# Fitting an antibody to a ParE-like toxin

An exposed β-strand offers backbone groups to pair with and greasy side chains to cover, but when charged residues surround it, a binder must accommodate all three. That is the problem posed by this ParE-like toxin domain-containing protein from Gammaproteobacteria. Every structure here is predicted, and every verdict on binding is inferred from those predictions rather than measured.

Target: MMKLIIQGLDSIPRYLRKKAKKEALQLSRSPESNRRWKKMHSKKGMIRSKINRSYRLVVCCSDIKTGPYFAMSHAEFDRRYS

Starting antibody Fv: VH: QVQLQESGPGLVKPSETLSLTCTVSGGSSSNSRYFWGWIRQPPGKGLEWIGSIYNGTITYYNPSLKSRVTISVDTSKNQFSLKMNSMTAADTAVYYCARDLLELDDDGFYRGHYGFDYWGQGTLVTVSS VL: QSALTQPPSVSGAPGQRVAISCTGSSAKVLDGNYVHWYQQLPRTAPKLLIYGDDKRPSGVPDRFSGSQSGTSASLVITGLQPEDEADYFCQSYDGSSFTRVFGTGTKVTVL

A model of the two together, with the target as the first chain:
């Protein structure tokens, strides 16, 4: 089993950390069929998923199989990518 | 085994820009997946995180330094660099580069924990007229 | 800025137990975040001693142990040895400023 790299989990609430890992794993296994991940207009070659209203998960398309995946708050996401 | 080595000038004049480079050796293909950080320590004082970078894509800076710090990566040379503008005597310190700590967790993920597992030897930078 | 406060110094005779506290000035610094500890021998770079509150890297003796509770963390050295004379720093993450924060440092002196 290829092990995924995930960054930023310590910056999101504990109860969301399993969901973030699950979403990363699902994309890594089945990238073509995943509907929860959206392209980012502001940053070509990157995609994101909403963990919930307040938190985001981001990955470079070239890194989907292994990561790193990045968990962050919506505020940090907007500051970095808008 | 990963090894880090800082290089750059030991003396910088006030108001000028500090430029340091960290060369990473060992660790091979996994090195592209880490964050790499800069930390400084004024003589006889504590440690201060400056910033960290992943492969030119994502950079984090200490808010107190953000306005005058730039960290960049040269992946072809296995190097990352620190630039710090408007140096003053208060910036005199030993500057370290370091690798972010990744831990294999119970779920089989490599997880970042905002720690540093490998450090360079450090380089003293003195800001003096 | 958030700070992690440590006693400036602690001392003990060889064989004794010393403890170093690391206390957050804000509940957001330590609550929910891991604490790491570094040992800095004189004129050397820091080295990772304890990570993730209580885990030891390979090569670190089991007389070093860490723990965390609420806004406070602790490093304990049992069976104090002369080579343990060093500065010790805790470090954590402040989620409100997205900052990696080091403690003020503790000098351990072996009598």
């Amino acid at each position: 089993m290829m092990k995924l790299i995930i960054q930023g989990l310590d910056s999101i609430p504990r109860y969301l950390r399993k969901k973030a890992k699950k979403e990363a794993l699902q994309l890594s296994r089945s990238p073509e069929s995943n509907r929860r991940w959206k392209k980012m207009h502001s940053k070509k070659g990157m995609i994101r998923s909403k963990i919930n209203r307040s938190y985001r998960l981001v990955v470079c398309c070239s890194d989907i199989k292994t990561g790193p995946y990045f968990a962050m708050s919506h505020a940090e996401f907007d500051r970095r990518y808008s | 085994q990963v090894q880090l080595q800082e290089s750059g000038p030991g003396l910088v004049k006030p108001s000028e820009t500090l430029s340091l480079t960290c060369t990473v050796s060992g660790g091979s293909s996994s090195n592209s997946r880490y964050f790499w950080g800069w930390i400084r320590q004024p003589p006889g004082k504590g440690l201060e995180w400056i910033g960290s970078i992943y492969n030119g894509t994502i950079t984090y800076y200490n808010p107190s330094l953000k306005s005058r710090v730039t960290i960049s990566v040269d992946t072809s040379k296995n190097q990352f660099s620190l630039k710090m503008n408007s140096m003053t005597a208060a910036d005199t310190a030993v500057y370290y580069c370091a690798r972010d700590l990744l831990e294999l967790d119970d779920d089989g993920f490599y997880r970042g924990h905002y720690g540093f597992d490998y450090w360079g030897q450090g380089t003293l930078v003195t800001v003096s007229s | 800025q958030s700070a992690l406060t440590q006693p400036p110094s602690v001392s003990g005779a060889p064989g004794q137990r010393v403890a170093i506290s690391c206390t957050g000035s804000s509940a957001k610094v330590l609550d929910g975040n891991y604490v790491h500890w570094y040992q800095q021998l004189p004129r050397t770079a820091p080295k990772l001693l304890i990570y993730g509150d209580d885990k030891r890297p390979s090569g670190v003796p089991d007389r070093f142990s860490g723990s965390q509770s609420g806004t406070s963390a602790s490093l304990v050295i049992t069976g104090l040895q002369p080579e343990d004379e060093a500065d010790y720093f805790c470090q954590s993450y402040d989620g409100s400023s997205f900052t990696r924060v080091f403690g003020t440092g503790t000098k351990v002196t072996v009598l």

Numbering runs sequentially along each chain, not by an antibody scheme. Binder residues are marked VH or VL; unmarked residues are the target's. Each candidate makes one or more swaps in the template, the best design so far, and is compared with it.

## 1. VH 60

Phenylalanine goes in place of VH Tyr60, which rests against Arg80 from CDR-H2. The candidate is expected to be a stronger binder and becomes the template. The ring now meets Phe70 too, although VH Tyr54 loses a hydrogen bond to Asp63. Shedding the hydroxyl may suit this partly nonpolar patch.

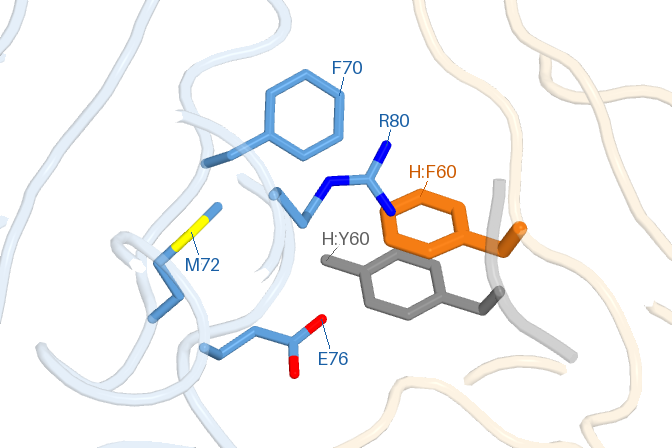
Phenylalanine (orange) in place of VH Tyr60 (gray), with target Phe70 and Arg80 (blue). Each close-up shows one of several predicted models, with close polar atoms joined by dashes; only those that persist from model to model count as bonds in the text.

## 2. VH 57, 109, 111 and 112

Tryptophan replaces VH Thr57, aspartate VH Phe109, tyrosine VH Arg111 and glutamine VH Gly112. The threonine and glycine barely graze the target; the phenylalanine covers Leu4, Ile6 and Lys21; the arginine touches Leu9 and pairs with Asp10. A much weaker binder is expected. No reliable pose emerges. Charge against greasy residues could be costly, but the swaps cannot be separated.

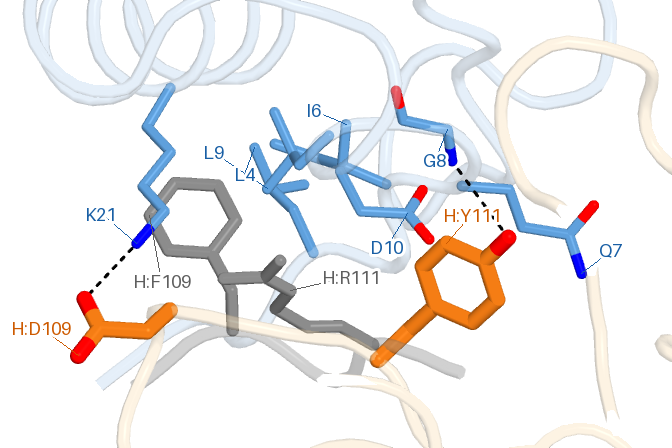
Tyrosine at VH 111 and aspartate at VH 109, near Leu4, Ile6, Asp10 and Lys21.

## 3. VH 111

Tyrosine alone goes in place of VH Arg111, which bridges to Asp10 but lies near the like charges of Arg17 and Lys21. This candidate is expected to bind far more weakly. Its placement is uncertain; perhaps the broad ring fits poorly beside Leu9.

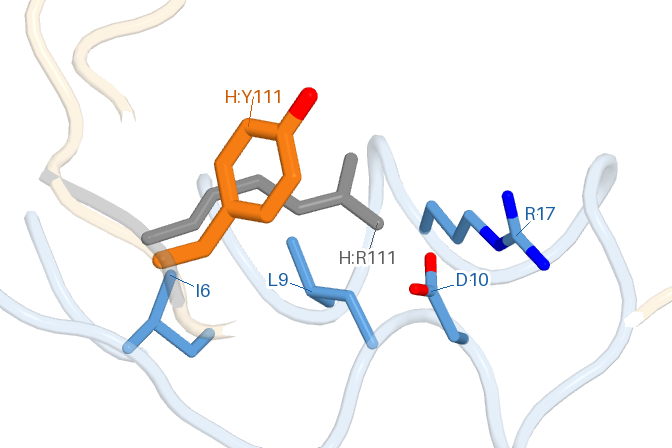
Tyrosine in place of VH Arg111, near Leu9, Asp10 and Arg17.

## 4. VH 110

Asparagine replaces VH Tyr110, whose ring lies on Lys3 and Ile5 while its backbone hydrogen-bonds to Leu4 and Ile6. The expectation is a much weaker binder. The complex cannot be modelled confidently, plausibly because a small polar side chain leaves the strand uncovered.

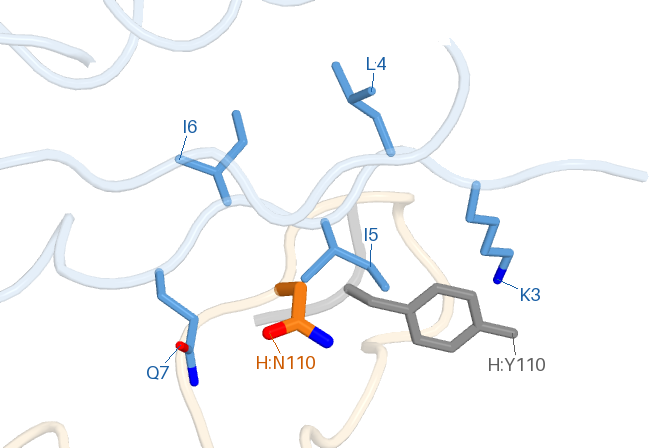
Asparagine in place of VH Tyr110, beside Lys3 through Gln7.

## 5. VH 110 and VL 93

Glutamate takes the place of that same VH Tyr110, and proline that of VL Tyr93, which touches Asp10. Binding is expected to be far weaker. Glutamate keeps the backbone bonds and Lys3 but loses Ile5, suggesting again that the ring matters. However, proline makes no lasting contact and VH His113 loses its bond to Asp10, so either swap may contribute.

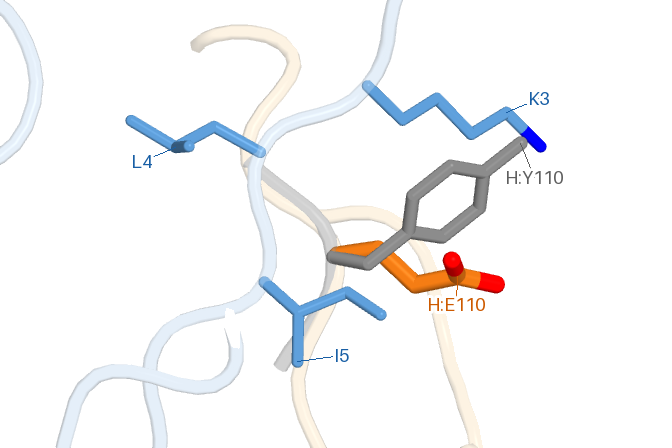
Glutamate in place of VH Tyr110, beside Lys3, Leu4 and Ile5.

## 6. VH 104 and VL 95

Phenylalanine replaces VH Leu104, which leans on Lys3, and leucine replaces VL Gly95, which has no consistent contact. The pair is expected to make a much weaker binder. Both add bulk, but without a dependable pose the cause stays open.

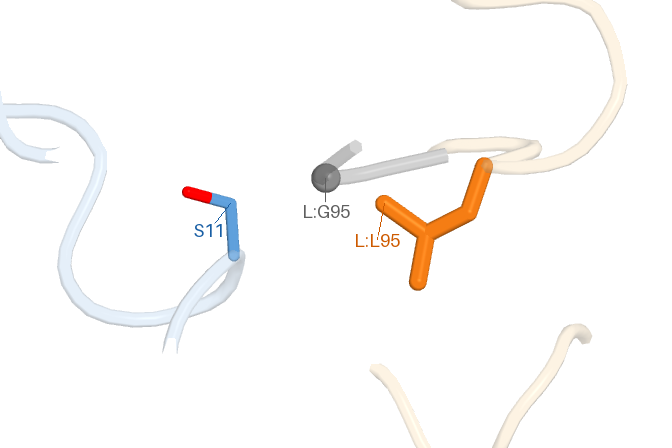
Leucine in place of VL Gly95 near Ser11, overlaid on the template's pose.

## 7. VH 107 and 109

Phenylalanine goes in place of VH Asp107, a salt-bridge partner of Lys21, and tryptophan in place of VH Phe109, which sits on Leu4, Ile6 and Lys21. A far weaker binder is expected. No convincing pose forms; crowding or the lost charge could be responsible.

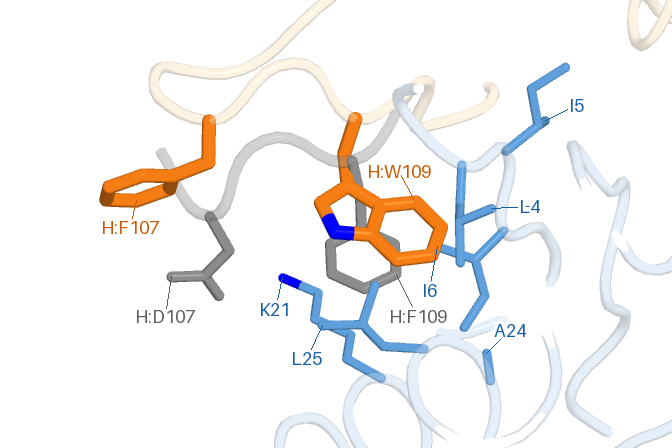
Phenylalanine at VH 107 and tryptophan at VH 109, overlaid on the template's pose near Leu4, Ile6 and Lys21.

## 8. VL 93

Phenylalanine replaces VL Tyr93, beside Asp10. The candidate is expected to be a weaker binder. The ring now touches Ser11 instead, and VL Gly32 gains a backbone bond to Arg17, but the VH His113 bond to Asp10 disappears. The hydroxyl may help organize this polar corner.

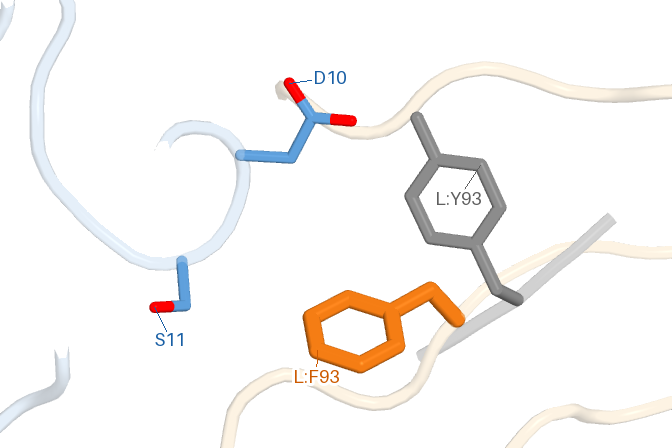
Phenylalanine in place of VL Tyr93, with Asp10 and Ser11.

## 9. VH 104 and VL 31

Aspartate goes in place of VH Leu104, against Lys3, and alanine in place of VL Asp31, which makes no regular contact. This time a much stronger binder is expected, and both swaps enter the template. Aspartate forms a salt bridge with Lys3, VH Gly108 pairs with the Leu4 backbone, and VH Phe109 reaches Ala24. The new charge pair is the likeliest explanation, though the alanine, still out of contact, is never tested separately.

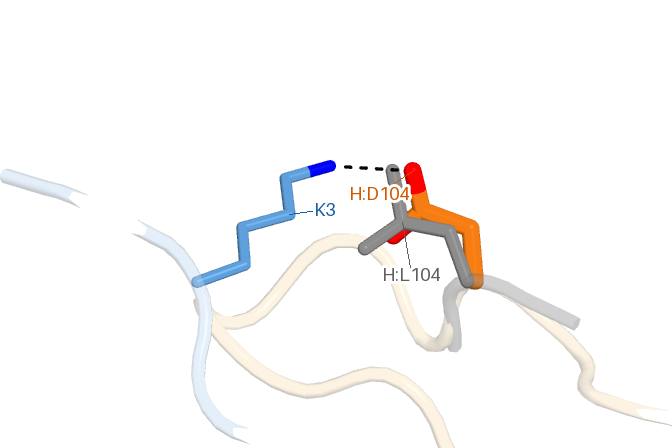
Aspartate in place of VH Leu104, beside Lys3.

## 10. VH 111 and 114

Valine replaces VH Arg111, the partner of Asp10, and phenylalanine replaces VH Tyr114, which touches Asp10 and hydrogen-bonds to Ser11. The result is expected to be a much weaker binder. Valine only brushes Ile6, Leu9 and Lys21, while phenylalanine lies on Gly8 and Asp10. Losing two polar links together may explain the drop.

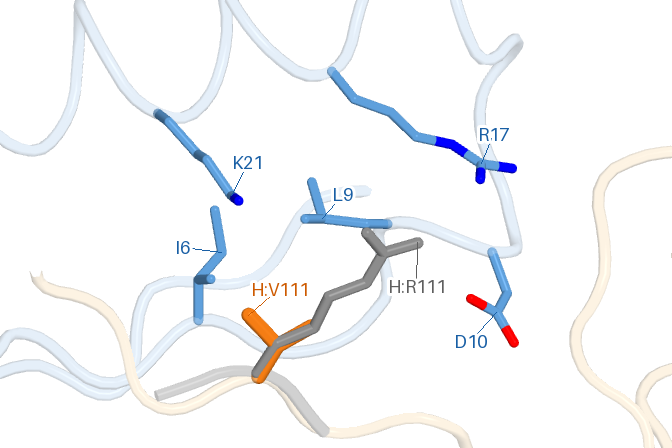
Valine in place of VH Arg111, near Ile6, Leu9, Asp10 and Lys21.

## 11. VH 60 and VL 98

Tyrosine returns in place of VH Phe60, which covers Phe70 and Arg80, and leucine replaces VL Phe98, which meets Gly8, Met72 and Glu76. Expected binding is far weaker. Tyrosine keeps only Arg80 and leucine finds no stable contact, so thinner packing is a likely cause.

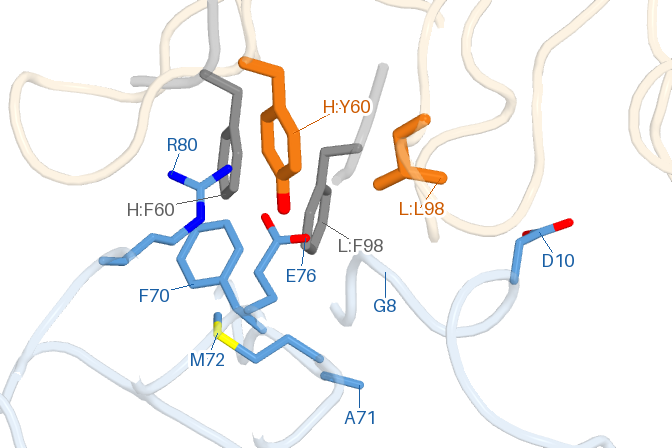
Leucine at VL 98 and tyrosine at VH 60, near Phe70, Met72, Glu76 and Arg80.

## 12. VH 54, 57, 111 and VL 98

Phenylalanine replaces VH Tyr54, which lies on Gln7 and Phe70, and valine replaces VH Thr57, which skims Cys60. Glutamine replaces VH Arg111 beside Asp10, and leucine VL Phe98 beside Met72. Together they are expected to give a much weaker binder. Phenylalanine adds Pro68, but valine and leucine make only glancing contacts, and glutamine keeps just Leu9. Asp10 loses both its salt bridge and its VH His113 bond, which may be the main cost.

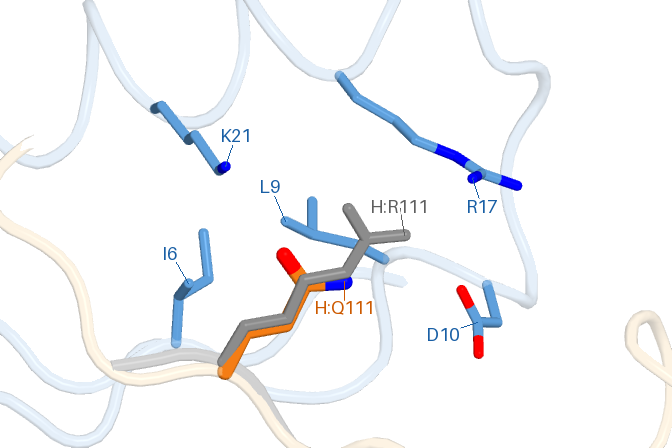
Glutamine in place of VH Arg111, near Leu9 and Asp10.

## 13. VH 35, 60, 111 and VL 34

Tyrosines replace VH Phe35 (on Ile5 and Pro68), VH Phe60 (on Phe70 and Arg80) and VH Arg111 (on Leu9 and Asp10), while phenylalanine replaces VL Tyr34 (on Asp10). The candidate is expected to be a far weaker binder. The first two keep their contacts, and VH Tyr111 meets Ile6, Leu9 and Lys21, hydrogen-bonding to the lysine. However, VL Phe34 hardly reaches Asp10, and VH Asp105 loses its bridge to Lys21. Those losses may outweigh the added packing.

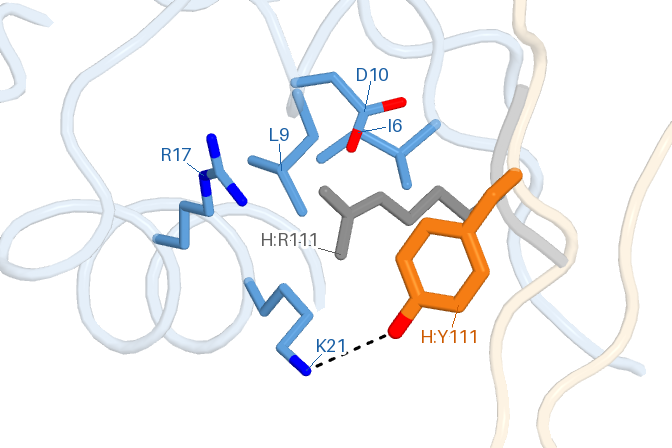
Tyrosine in place of VH Arg111, among Ile6, Leu9, Asp10 and Lys21.

## 14. VH 107, 111, 112 and VL 98

Serine replaces VH Asp107, which pairs with Lys21. Valines replace VH Arg111, on Leu9 and Asp10, and VH Gly112, backbone-bonded to Ile6. Leucine replaces VL Phe98, on Gly8, Met72 and Glu76. A stronger binder is expected, and all four join the template.

The pose shifts. Serine hydrogen-bonds to Lys21, VH Val111 rests on Leu9, VH Val112 keeps the backbone bond and adds Gln7, and leucine meets Ala75 and Arg79. VH Val111 and VL Leu98 both appear in earlier, weaker candidates, so their value probably depends on this combination.

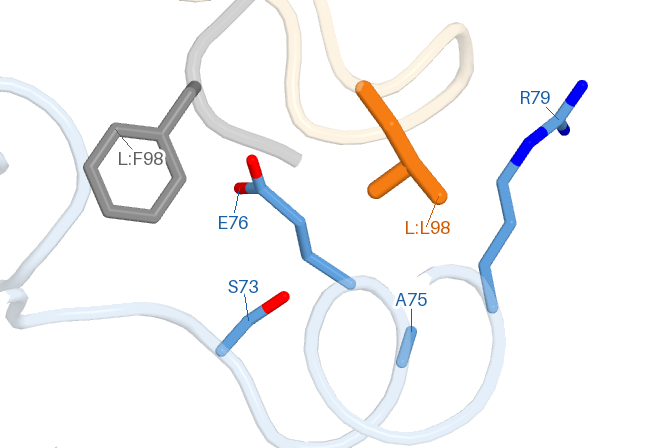
Leucine in place of VL Phe98 near Ala75 and Arg79, with the old binder overlaid on the new pose.

## 15. VH 109

Tyrosine goes in place of VH Phe109, now nestled among Leu4, Ile6, Lys21, Ala24 and Leu25. This is expected to be a weaker binder. The ring gains a hydrogen bond to the Lys21 backbone but loses Ile6, Ala24 and Leu25, suggesting that the hydroxyl pulls it out of a nonpolar pocket.

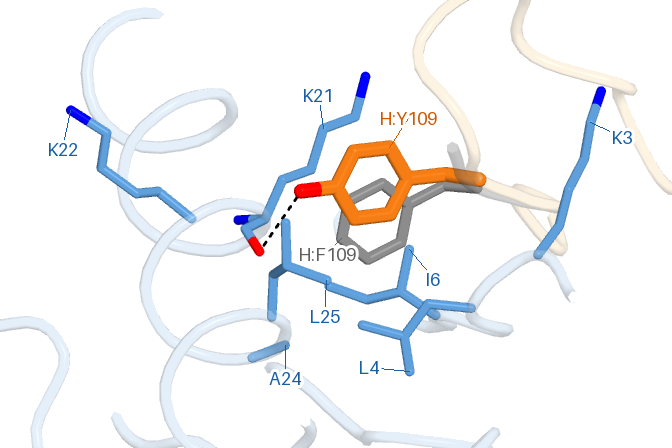
Tyrosine in place of VH Phe109, among Leu4, Ile6, Lys21, Ala24 and Leu25.

## What this target wants

Candidate 14 is the best overall, carrying the swaps from candidates 1, 9 and 14. It is expected to be a much stronger binder than the starting antibody.

Final design: VH: QVQLQESGPGLVKPSETLSLTCTVSGGSSSNSRYFWGWIRQPPGKGLEWIGSIYNGTITFYNPSLKSRVTISVDTSKNQFSLKMNSMTAADTAVYYCARDLLEDDDSGFYVVHYGFDYWGQGTLVTVSS VL: QSALTQPPSVSGAPGQRVAISCTGSSAKVLAGNYVHWYQQLPRTAPKLLIYGDDKRPSGVPDRFSGSQSGTSASLVITGLQPEDEADYFCQSYDGSSLTRVFGTGTKVTVL

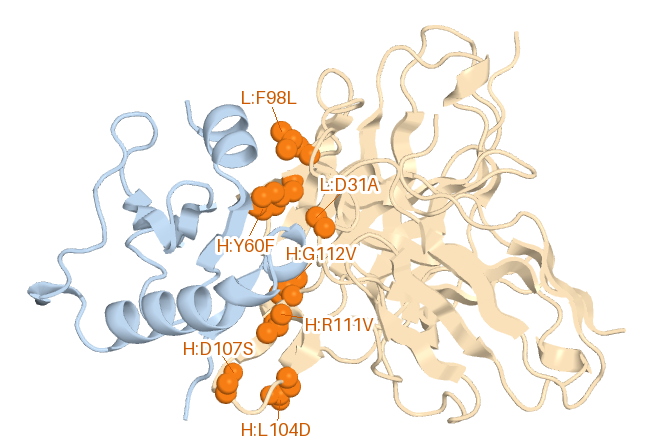
The final complex, with the target pale blue, the binder pale orange and changed side chains as orange spheres.

The predictions favor a CDR-H3 that pairs with the backbone of Leu4 and Ile6, with phenylalanine at VH 109 in the nonpolar pocket and tyrosine at VH 110 over Lys3 and Ile5. They also favor phenylalanine at VH 60 against Phe70 and Arg80, and acids at VH 104 and 105 facing Lys3 and Lys21. Around Asp10 and Ser11, the preferred designs keep VH His113, VH Tyr114 and VL Tyr93. Serine at VH 107, valines at VH 111 and 112, and leucine at VL 98 are supported only as a set.

The predictions argue against a hydroxyl at VH 109, a small polar residue at VH 110, tyrosine at VH 111, and removing the hydroxyl from VL 93.